# Designing a minibinder against a metal-binding protein

A loop cysteine, the first of three in a Cys-Gly-Cys-Cys stretch, marks the site on this metal-binding protein. The binder is a helical miniprotein of 77 residues.

Target sequence: MKKTILGFALLTALASAALGGETIEVYKSPDCGCCGKWGEIMKKNGFEIVEHKTNAIIETKNKYGVPLELSSCHTGIVGGYAIEGHVPAEEIKALLAAKPADVVGISVPGMPLGSPGMEQGGIVEDYDVIAFKKDGTSEVFASYKNGKKVK

Starting binder: DKKLRRYKRIKRKLRRKMMKLFKKAKKEGNYDEEEIKKKMRKIMKEFKKKYGLTDEEMNHVDQPHYYENIMQLYLQQ

Predicted starting complex, target first:
């Protein structure tokens, strides 16, 4: 009976350690500082972050078919989805909860001032979070005005 | 807000100039990335001087690594 008790205790300990948040694999150029700020915000919102400082970021964008017009400074991979640029944590959580089969990823194109990791001087741009789909089309996933999500 | 509108206008002008550079390079068959990067740095220096921007303020309008990614994606397409 010792083996059953010991095995149960070990499984309980491993299960507790495995209750951490989803892991985002972040691909960034070696010299991208703002990408790190975004990652710290994601950690504060319950994600684990693994950074890949690599020139292979373009390969990752190509693998997921990130459109040029939707491109940003870094690409995160989580739950099989591409997270392009300074995407708010709540939109990543919504994506992972919905698990839409027709979506490849979501993007905040460029580096809008006031997006997560771009909070500089209290200046806030309006921006959309754009879903890009397996069929090559795109649609608005969420919209932000003055730093707040709008319907 | 005057400051936000100023940065957005500068960002828009910078983007247009960078895209003209990449489009011209593609039309001419010039895929020398180091030469294109030199021209990108020159554009950034000219914009900083033209608009009287500090190094910190340049971060508000855009960052060089972003345009390097765009350059690589555009020229590979």
């Amino acid at each position: 009976m010792k083996k059953t008790i010991l095995g149960f205790a070990l499984l309980t300990a491993l299960a507790s350690a495995a209750l951490g948040g989803e892991t985002i694999e972040v691909y960034k150029s070696p010299d991208c500082g703002c990408c790190g700020k975004w990652g710290e915000i994601m950690k504060k919102n319950g994600f684990e972050i693994v950074e890949h400082k690599t020139n292979a970021i373009i390969e990752t964008k190509n693998k997921y078919g990130v459109p040029l017009e939707l491109s940003s400074c870094h690409t995160g991979i989580v739950g099989g989805y591409a997270i392009e640029g300074h995407v708010p944590a709540e939109e990543i959580k919504a994506l992972l909860a919905a698990k839409p089969a027709d979506v490849v990823g979501i993007s905040v194109p460029g580096m809008p001032l006031g997006s997560p990791g771009m909070e500089q001087g209290g200046i806030v741009e309006d921006y959309d979070v754009i879903a890009f789909k397996k069929d090559g089309t795109s649609e608005v996933f969420a919209s932000y005005k003055n730093g707040k999500k709008v319907k | 807000d005057k400051k936000l509108r100023r940065y957005k206008r500068i960002k828009r002008k910078l983007r247009r100039k960078m895209m003209k550079l990449f489009k011209k390079a593609k039309k001419e068959g010039n895929y020398d990335e180091e030469e294109i990067k030199k021209k990108m740095r020159k554009i950034m220096k000219e914009f900083k001087k033209k608009y009287g921007l500090t190094d910190e303020e340049m971060n508000h309008v855009d960052q060089p690594h972003y345009y390097e990614n765009i350059m690589q994606l555009y020229l590979q397409q």

At the start, the binder's third helix touches that cysteine, Cys32, along with the target's Ile58, Leu68 and Met111, while its first helix meets Ile123 and Glu125. All structures and binding changes here are a model's predictions, not measurements. Each trial makes substitutions in the binder and is compared with the working design, the best one so far.

## Trial 1: N69D

The N69D variant's predicted affinity for the target decreases. Binder Asn69 only grazes the target's Ser29, Ile57, Ile58, Ser72 and Cys73, yet with aspartate the model cannot place the binder reliably. A negative charge may be costly in this uncharged pocket. The substitution is dropped.

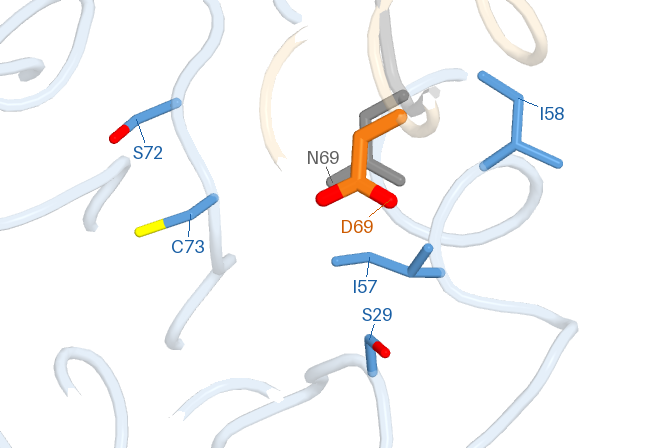
N69D near target Ile58, Ser72 and Cys73, with the old side chain gray, the new one orange and target residues blue. These views use one predicted model apiece and draw its polar contacts as dashes; the discussion ignores those that don't recur across predictions.

## Trial 2: Y66Q

The computed verdict on Y66Q is detrimental, and it is discarded. Binder Tyr66 lies against the target's Ser72, Gly110 and Met111, whereas the glutamine variant has no dependable binding geometry. Glutamine may offer too little nonpolar surface to cover Met111.

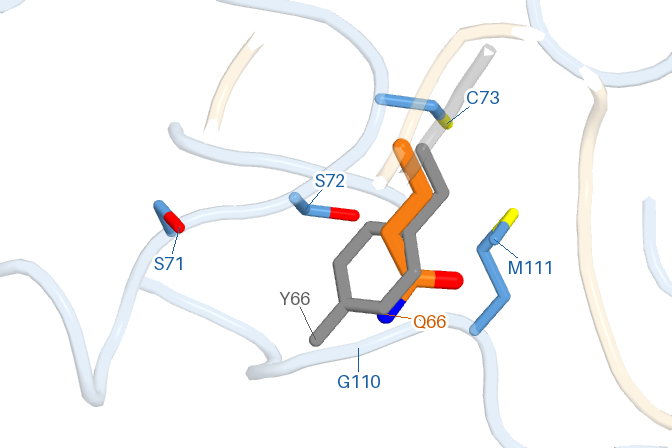
Y66Q beside target Ser72, Gly110 and Met111.

## Trial 3: Y66H/I70V

Y66H/I70V appears to impair modelled binding and is not kept. Both side chains shrink, one facing the target's Ser72, Gly110 and Met111, the other its Leu68. Lost packing is a plausible cause, but the variant's placement is uncertain and neither substitution can be singled out.

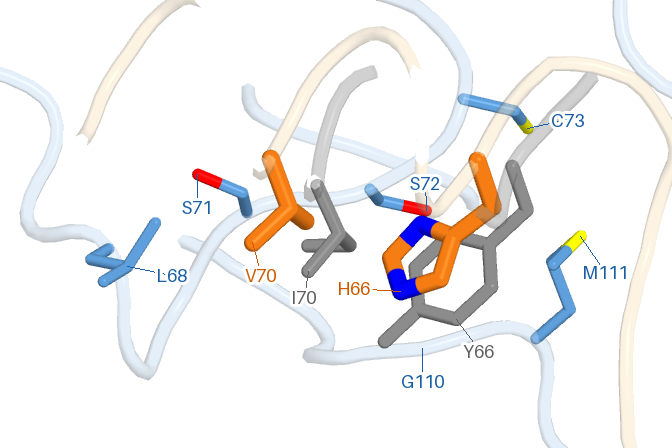
Y66H/I70V with target Leu68, Ser72, Gly110 and Met111.

## Trial 4: Q76K

Predicted affinity falls with Q76K, so glutamine stays. Binder Gln76 rests on the target's Ile58, and lysine leaves the model unsure how the proteins meet. A positive charge may fit poorly against a target helix that already carries lysines.

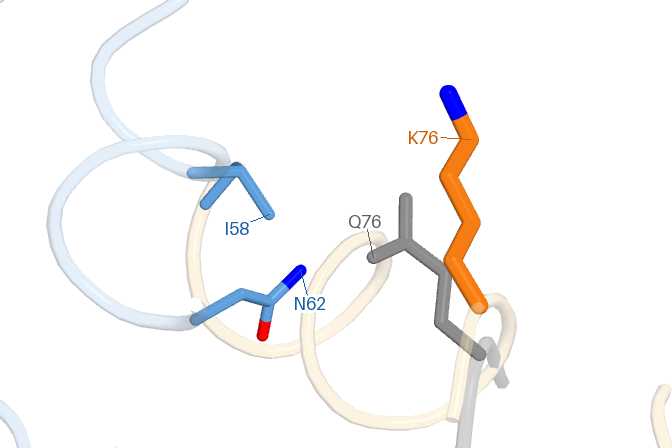
Q76K near target Ile58 and Asn62.

## Trial 5: Y74N

The model judges Y74N detrimental to binding. Binder Tyr74 covers the target's Leu68, while the asparagine variant yields no trustworthy complex. A short polar amide is probably a poor replacement for a ring against leucine. Tyr74 remains.

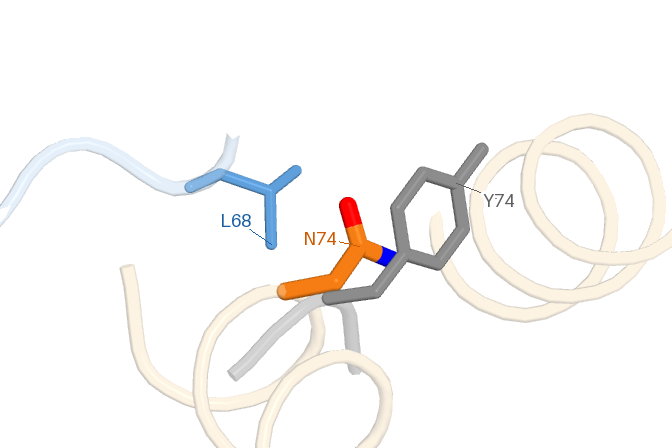
Y74N next to target Leu68.

## Trial 6: H65M/N69E

H65M/N69E is predicted to weaken binding and is set aside. It replaces binder His65, which touches the target's Cys32, and again puts an acid at position 69. No reliable arrangement emerges. The parallel with N69D suggests the charge is responsible, though the methionine may contribute.

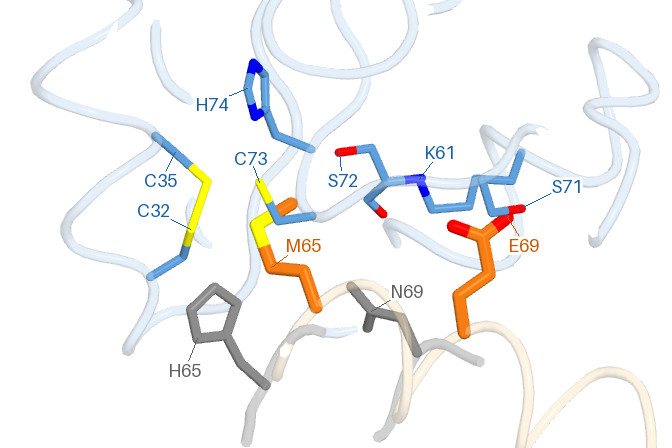
H65M/N69E laid onto the earlier design's pose, near target Cys32, Lys61, Ser72 and Cys73.

## Trial 7: K11R

The K11R variant's computed affinity is maintained. In the binder's first helix, arginine forms the same salt bridge to the target's Glu125 as lysine does, so either positive group seems to serve. Binder His65 and Asn69 pick up contacts without an evident benefit, and Lys11 stays.

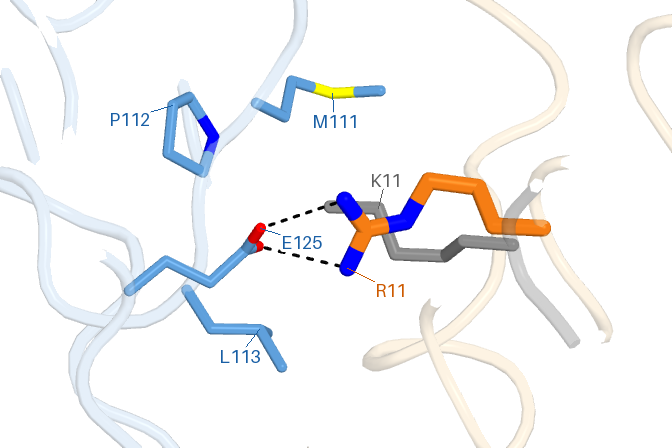
K11R with target Met111 and Glu125.

## Trial 8: H65F

In the prediction, H65F proves inconsequential. Binder His65 packs against the target's Cys32, whereas phenylalanine leans on Ser29 and Asp31. The new ring apparently trades one contact with this loop for others of similar worth. The starting binder remains the working design.

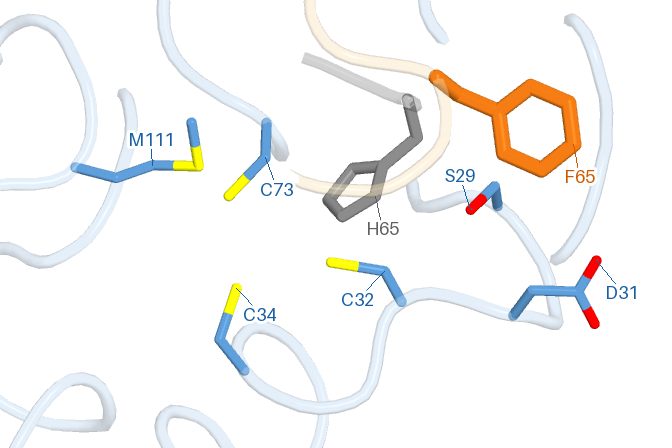
H65F beside target Ser29, Asp31 and Cys32.

## Trial 9: K3R/Y66K

K3R/Y66K appears to have no effect on predicted binding and is not adopted. Binder Arg3 reaches the target's Ile123, a contact lysine lacks. Binder Lys66 keeps Ser72 and Met111 but loses Gly110, while His65 and Asn69 gain hydrogen bonds to the target. Lysine's long hydrocarbon stem may partly stand in for the ring, or the gains may mask a loss.

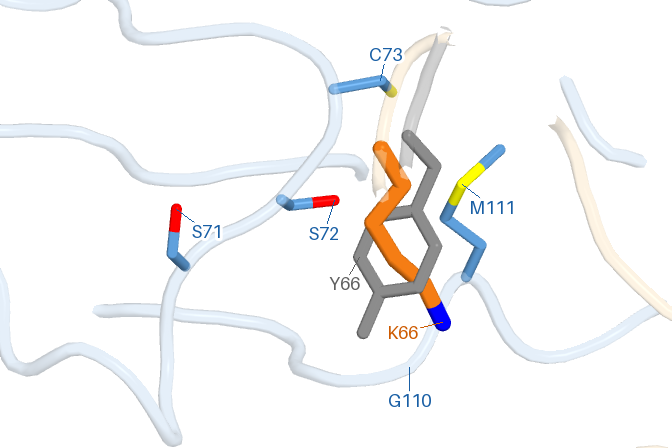
Y66K against target Ser72, Gly110 and Met111.

## Trial 10: R15Y/Q72F

The R15Y/Q72F variant's predicted affinity increases, making it the working design. Binder position 15 has no lasting target contact before or after. Phe72, like the glutamine it replaces, meets the target's Ile58, but offers a nonpolar face that should suit isoleucine better. Binder Gln63 also gains a hydrogen bond to the target's Met111 backbone, and His65 one to Asp31. Neither substitution is tested alone, so the credit cannot be divided.

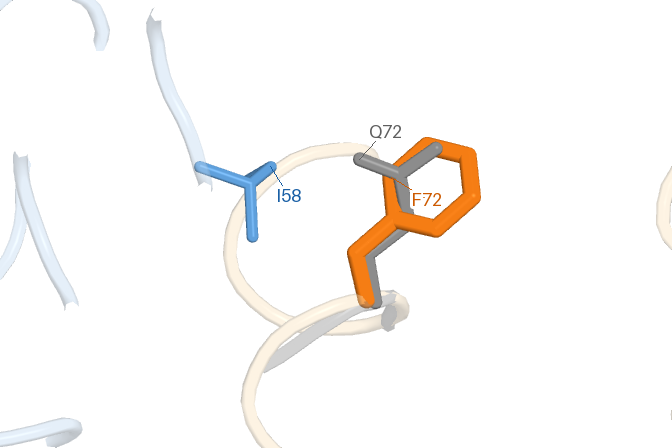
Q72F against target Ile58.

## Trial 11: L4K

The computed verdict on L4K is neutral, and leucine stays. Binder Leu4 lies across the target's Ile123, Val124 and Glu125. Lysine gives up Ile123 but forms a salt bridge with Asp126 and hydrogen bonds to Asn146 and the Val124 backbone. The polar gains seem to balance the lost hydrophobic packing.

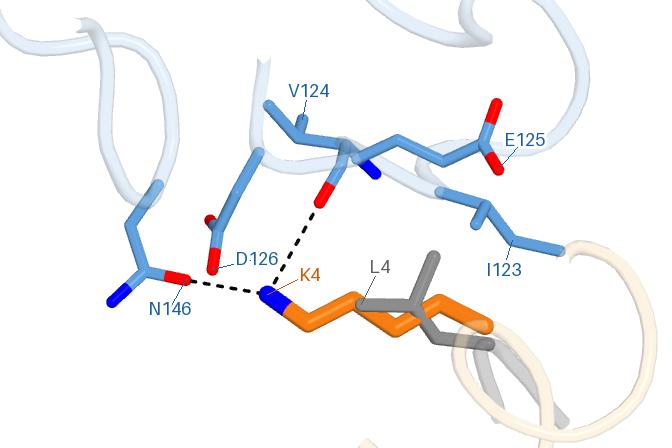
L4K among target Ile123, Val124, Glu125, Asp126 and Asn146.

## Trial 12: H60L

H60L appears to improve modelled binding and joins the working design. Binder His60 touches the target's Leu113, Gln120 and Ile123. Leucine keeps the first two, and may be the better partner for nonpolar Leu113. Elsewhere, binder Lys3 reaches Ile123 and Gln63 reaches Cys34, while the two hydrogen bonds gained in trial 10 disappear.

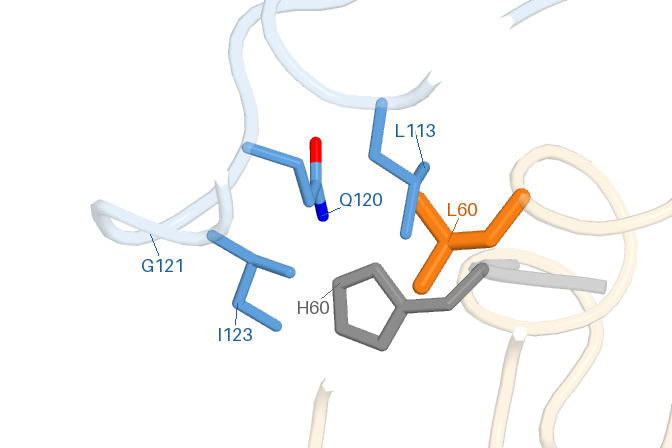
H60L near target Leu113, Gln120 and Ile123.

## Trial 13: K8Q

Computed affinity decreases with K8Q, which is dropped. Binder Lys8 lies against the target's Glu125, and glutamine makes a hydrogen bond to it instead. That bond may not repay the loss of a positive charge near the carboxylate.

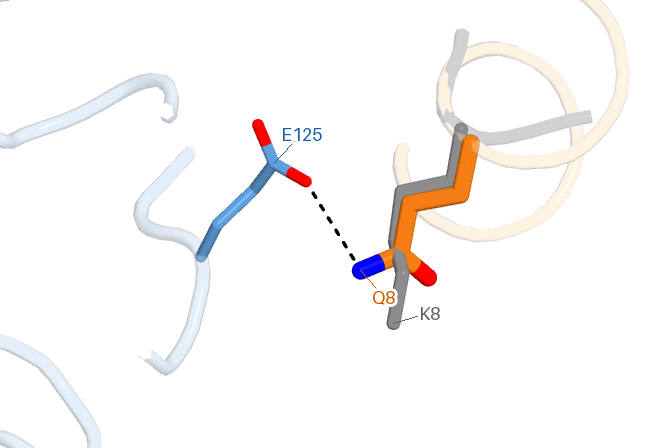
K8Q beside target Glu125.

## Trial 14: V61K

The model finds V61K strongly beneficial to binding, and it is carried forward. Binder Val61 just brushes the target's Met111, and lysine has no persistent target contact, so direct interactions do not explain the gain. The neighboring binder loop changes its grip: Met58 now packs against the target's Leu113 and hydrogen-bonds to Gln120 through its backbone, and Asn59 meets Met118. Binder Leu60 leaves Leu113 and Gln120, and Gln63 leaves Cys34. The lysine may act by favoring this arrangement.

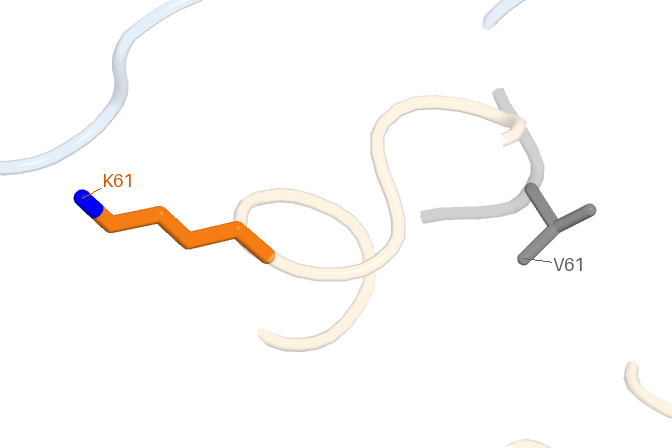
V61K with the old binder laid onto the new pose, and no target residue close enough to be drawn.

## Trial 15: F72I

F72I is expected to leave binding about the same, so Phe72 stays. Both side chains pack against the target's Ile58, and binder Leu73 shifts from the target's Lys61 to Ile58. This spot seems not to require an aromatic ring.

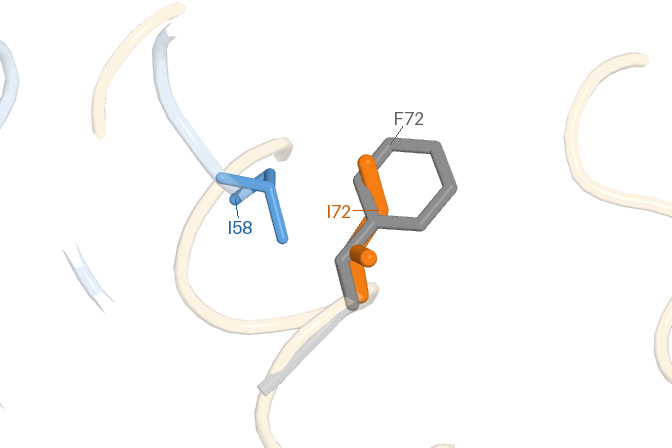
F72I against target Ile58.

## Trial 16: Y7H/Y66F

The Y7H/Y66F variant's predicted affinity drops sharply, and it is rejected. Binder position 7 keeps the target's Leu113 but exchanges Ile123 for a hydrogen bond to Glu125. Phe66, lacking the hydroxyl, keeps Ser72, Gly110 and Met111 but loses Cys73. The binder's first helix also loses contacts from Leu4 to Ile123, Lys8 to Glu125 and Lys11 to the Met111 backbone. Either substitution, or both, could be responsible.

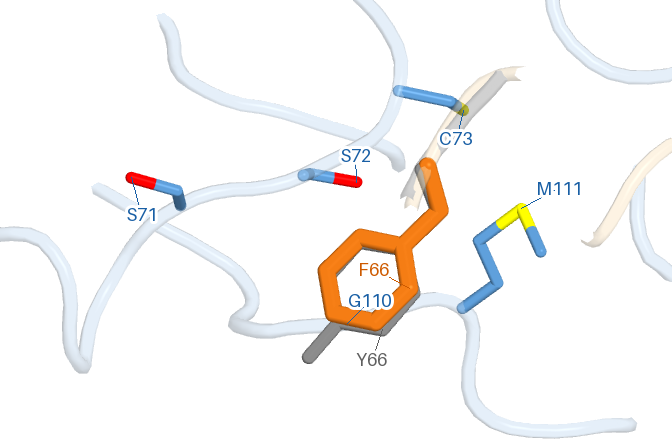
Y66F with target Ser72, Cys73, Gly110 and Met111.

## Trial 17: K8Q/F72L

The computed verdict on K8Q/F72L is inconsequential, and the working design stands. Binder Gln8 only skims the target's Glu125 and Asp126, while Leu72 keeps the contact with Ile58. Binder Glu56 gains packing on Gln120 and Gly121, while Leu4 and Met58 lose some of theirs. K8Q alone fares worse on an earlier working design, and these contacts do not settle whether F72L or the intervening V61K accounts for the difference.

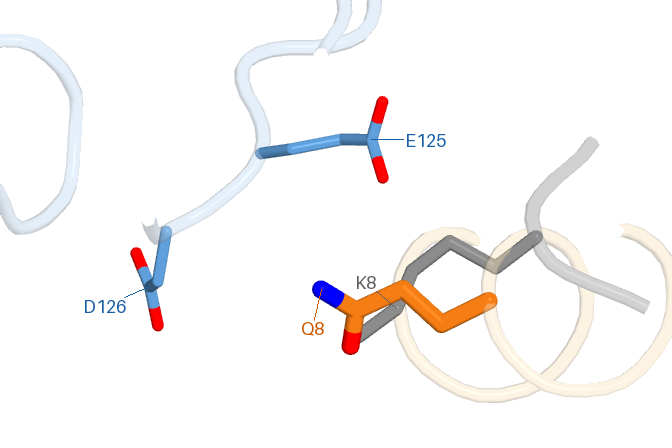
K8Q near target Glu125 and Asp126.

## The resulting design

The best design carries R15Y/H60L/V61K/Q72F. It is predicted to bind far better than the starting binder, with a confidently modelled interface.

Final binder: DKKLRRYKRIKRKLYRKMMKLFKKAKKEGNYDEEEIKKKMRKIMKEFKKKYGLTDEEMNLKDQPHYYENIMFLYLQQ

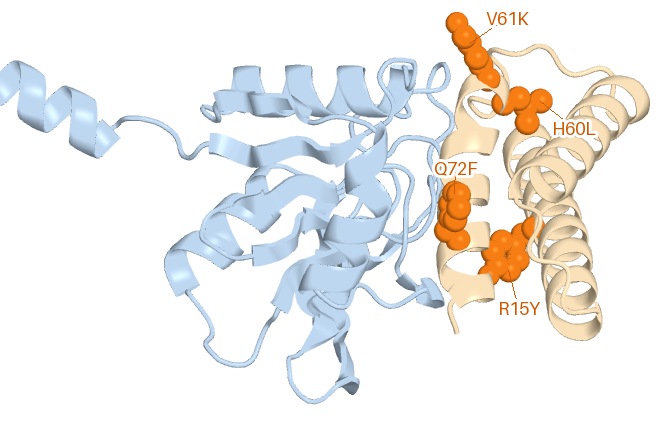
The final complex, with the target pale blue, the binder pale orange and the side chains that differ from the start as orange spheres.

## What this target wants

The predictions favor nonpolar cover for the target's Ile58 and Leu68, supplied by binder Ile70, Phe72, Leu73 and Tyr74. Phenylalanine, isoleucine and leucine all appear workable at 72. Tyrosine is the safest choice at 66, over the target's Ser72, Gly110 and Met111, although lysine is tolerated alongside K3R.

Around the cysteines, the modelled contacts are largely polar. Binder Asp62 hydrogen-bonds to the backbone of the target's Gly33 and Cys34, His65 to Asp31, and Asn69 to the backbone of Ser72 and Cys73. Position 65 also accepts phenylalanine.

In the first helix, the predictions favor keeping Tyr7 against the target's Leu113 and Ile123, with positive side chains at 8 and 11 near Glu125. They also favor Leu60 and Lys61, which may help indirectly, as binder Glu56, Met58 and Asn59 engage the target loop from Leu113 to Gln120.

The predictions argue against acids at 69, glutamine at 66, asparagine at 74, lysine at 76, and the pairs Y66H/I70V and Y7H/Y66F.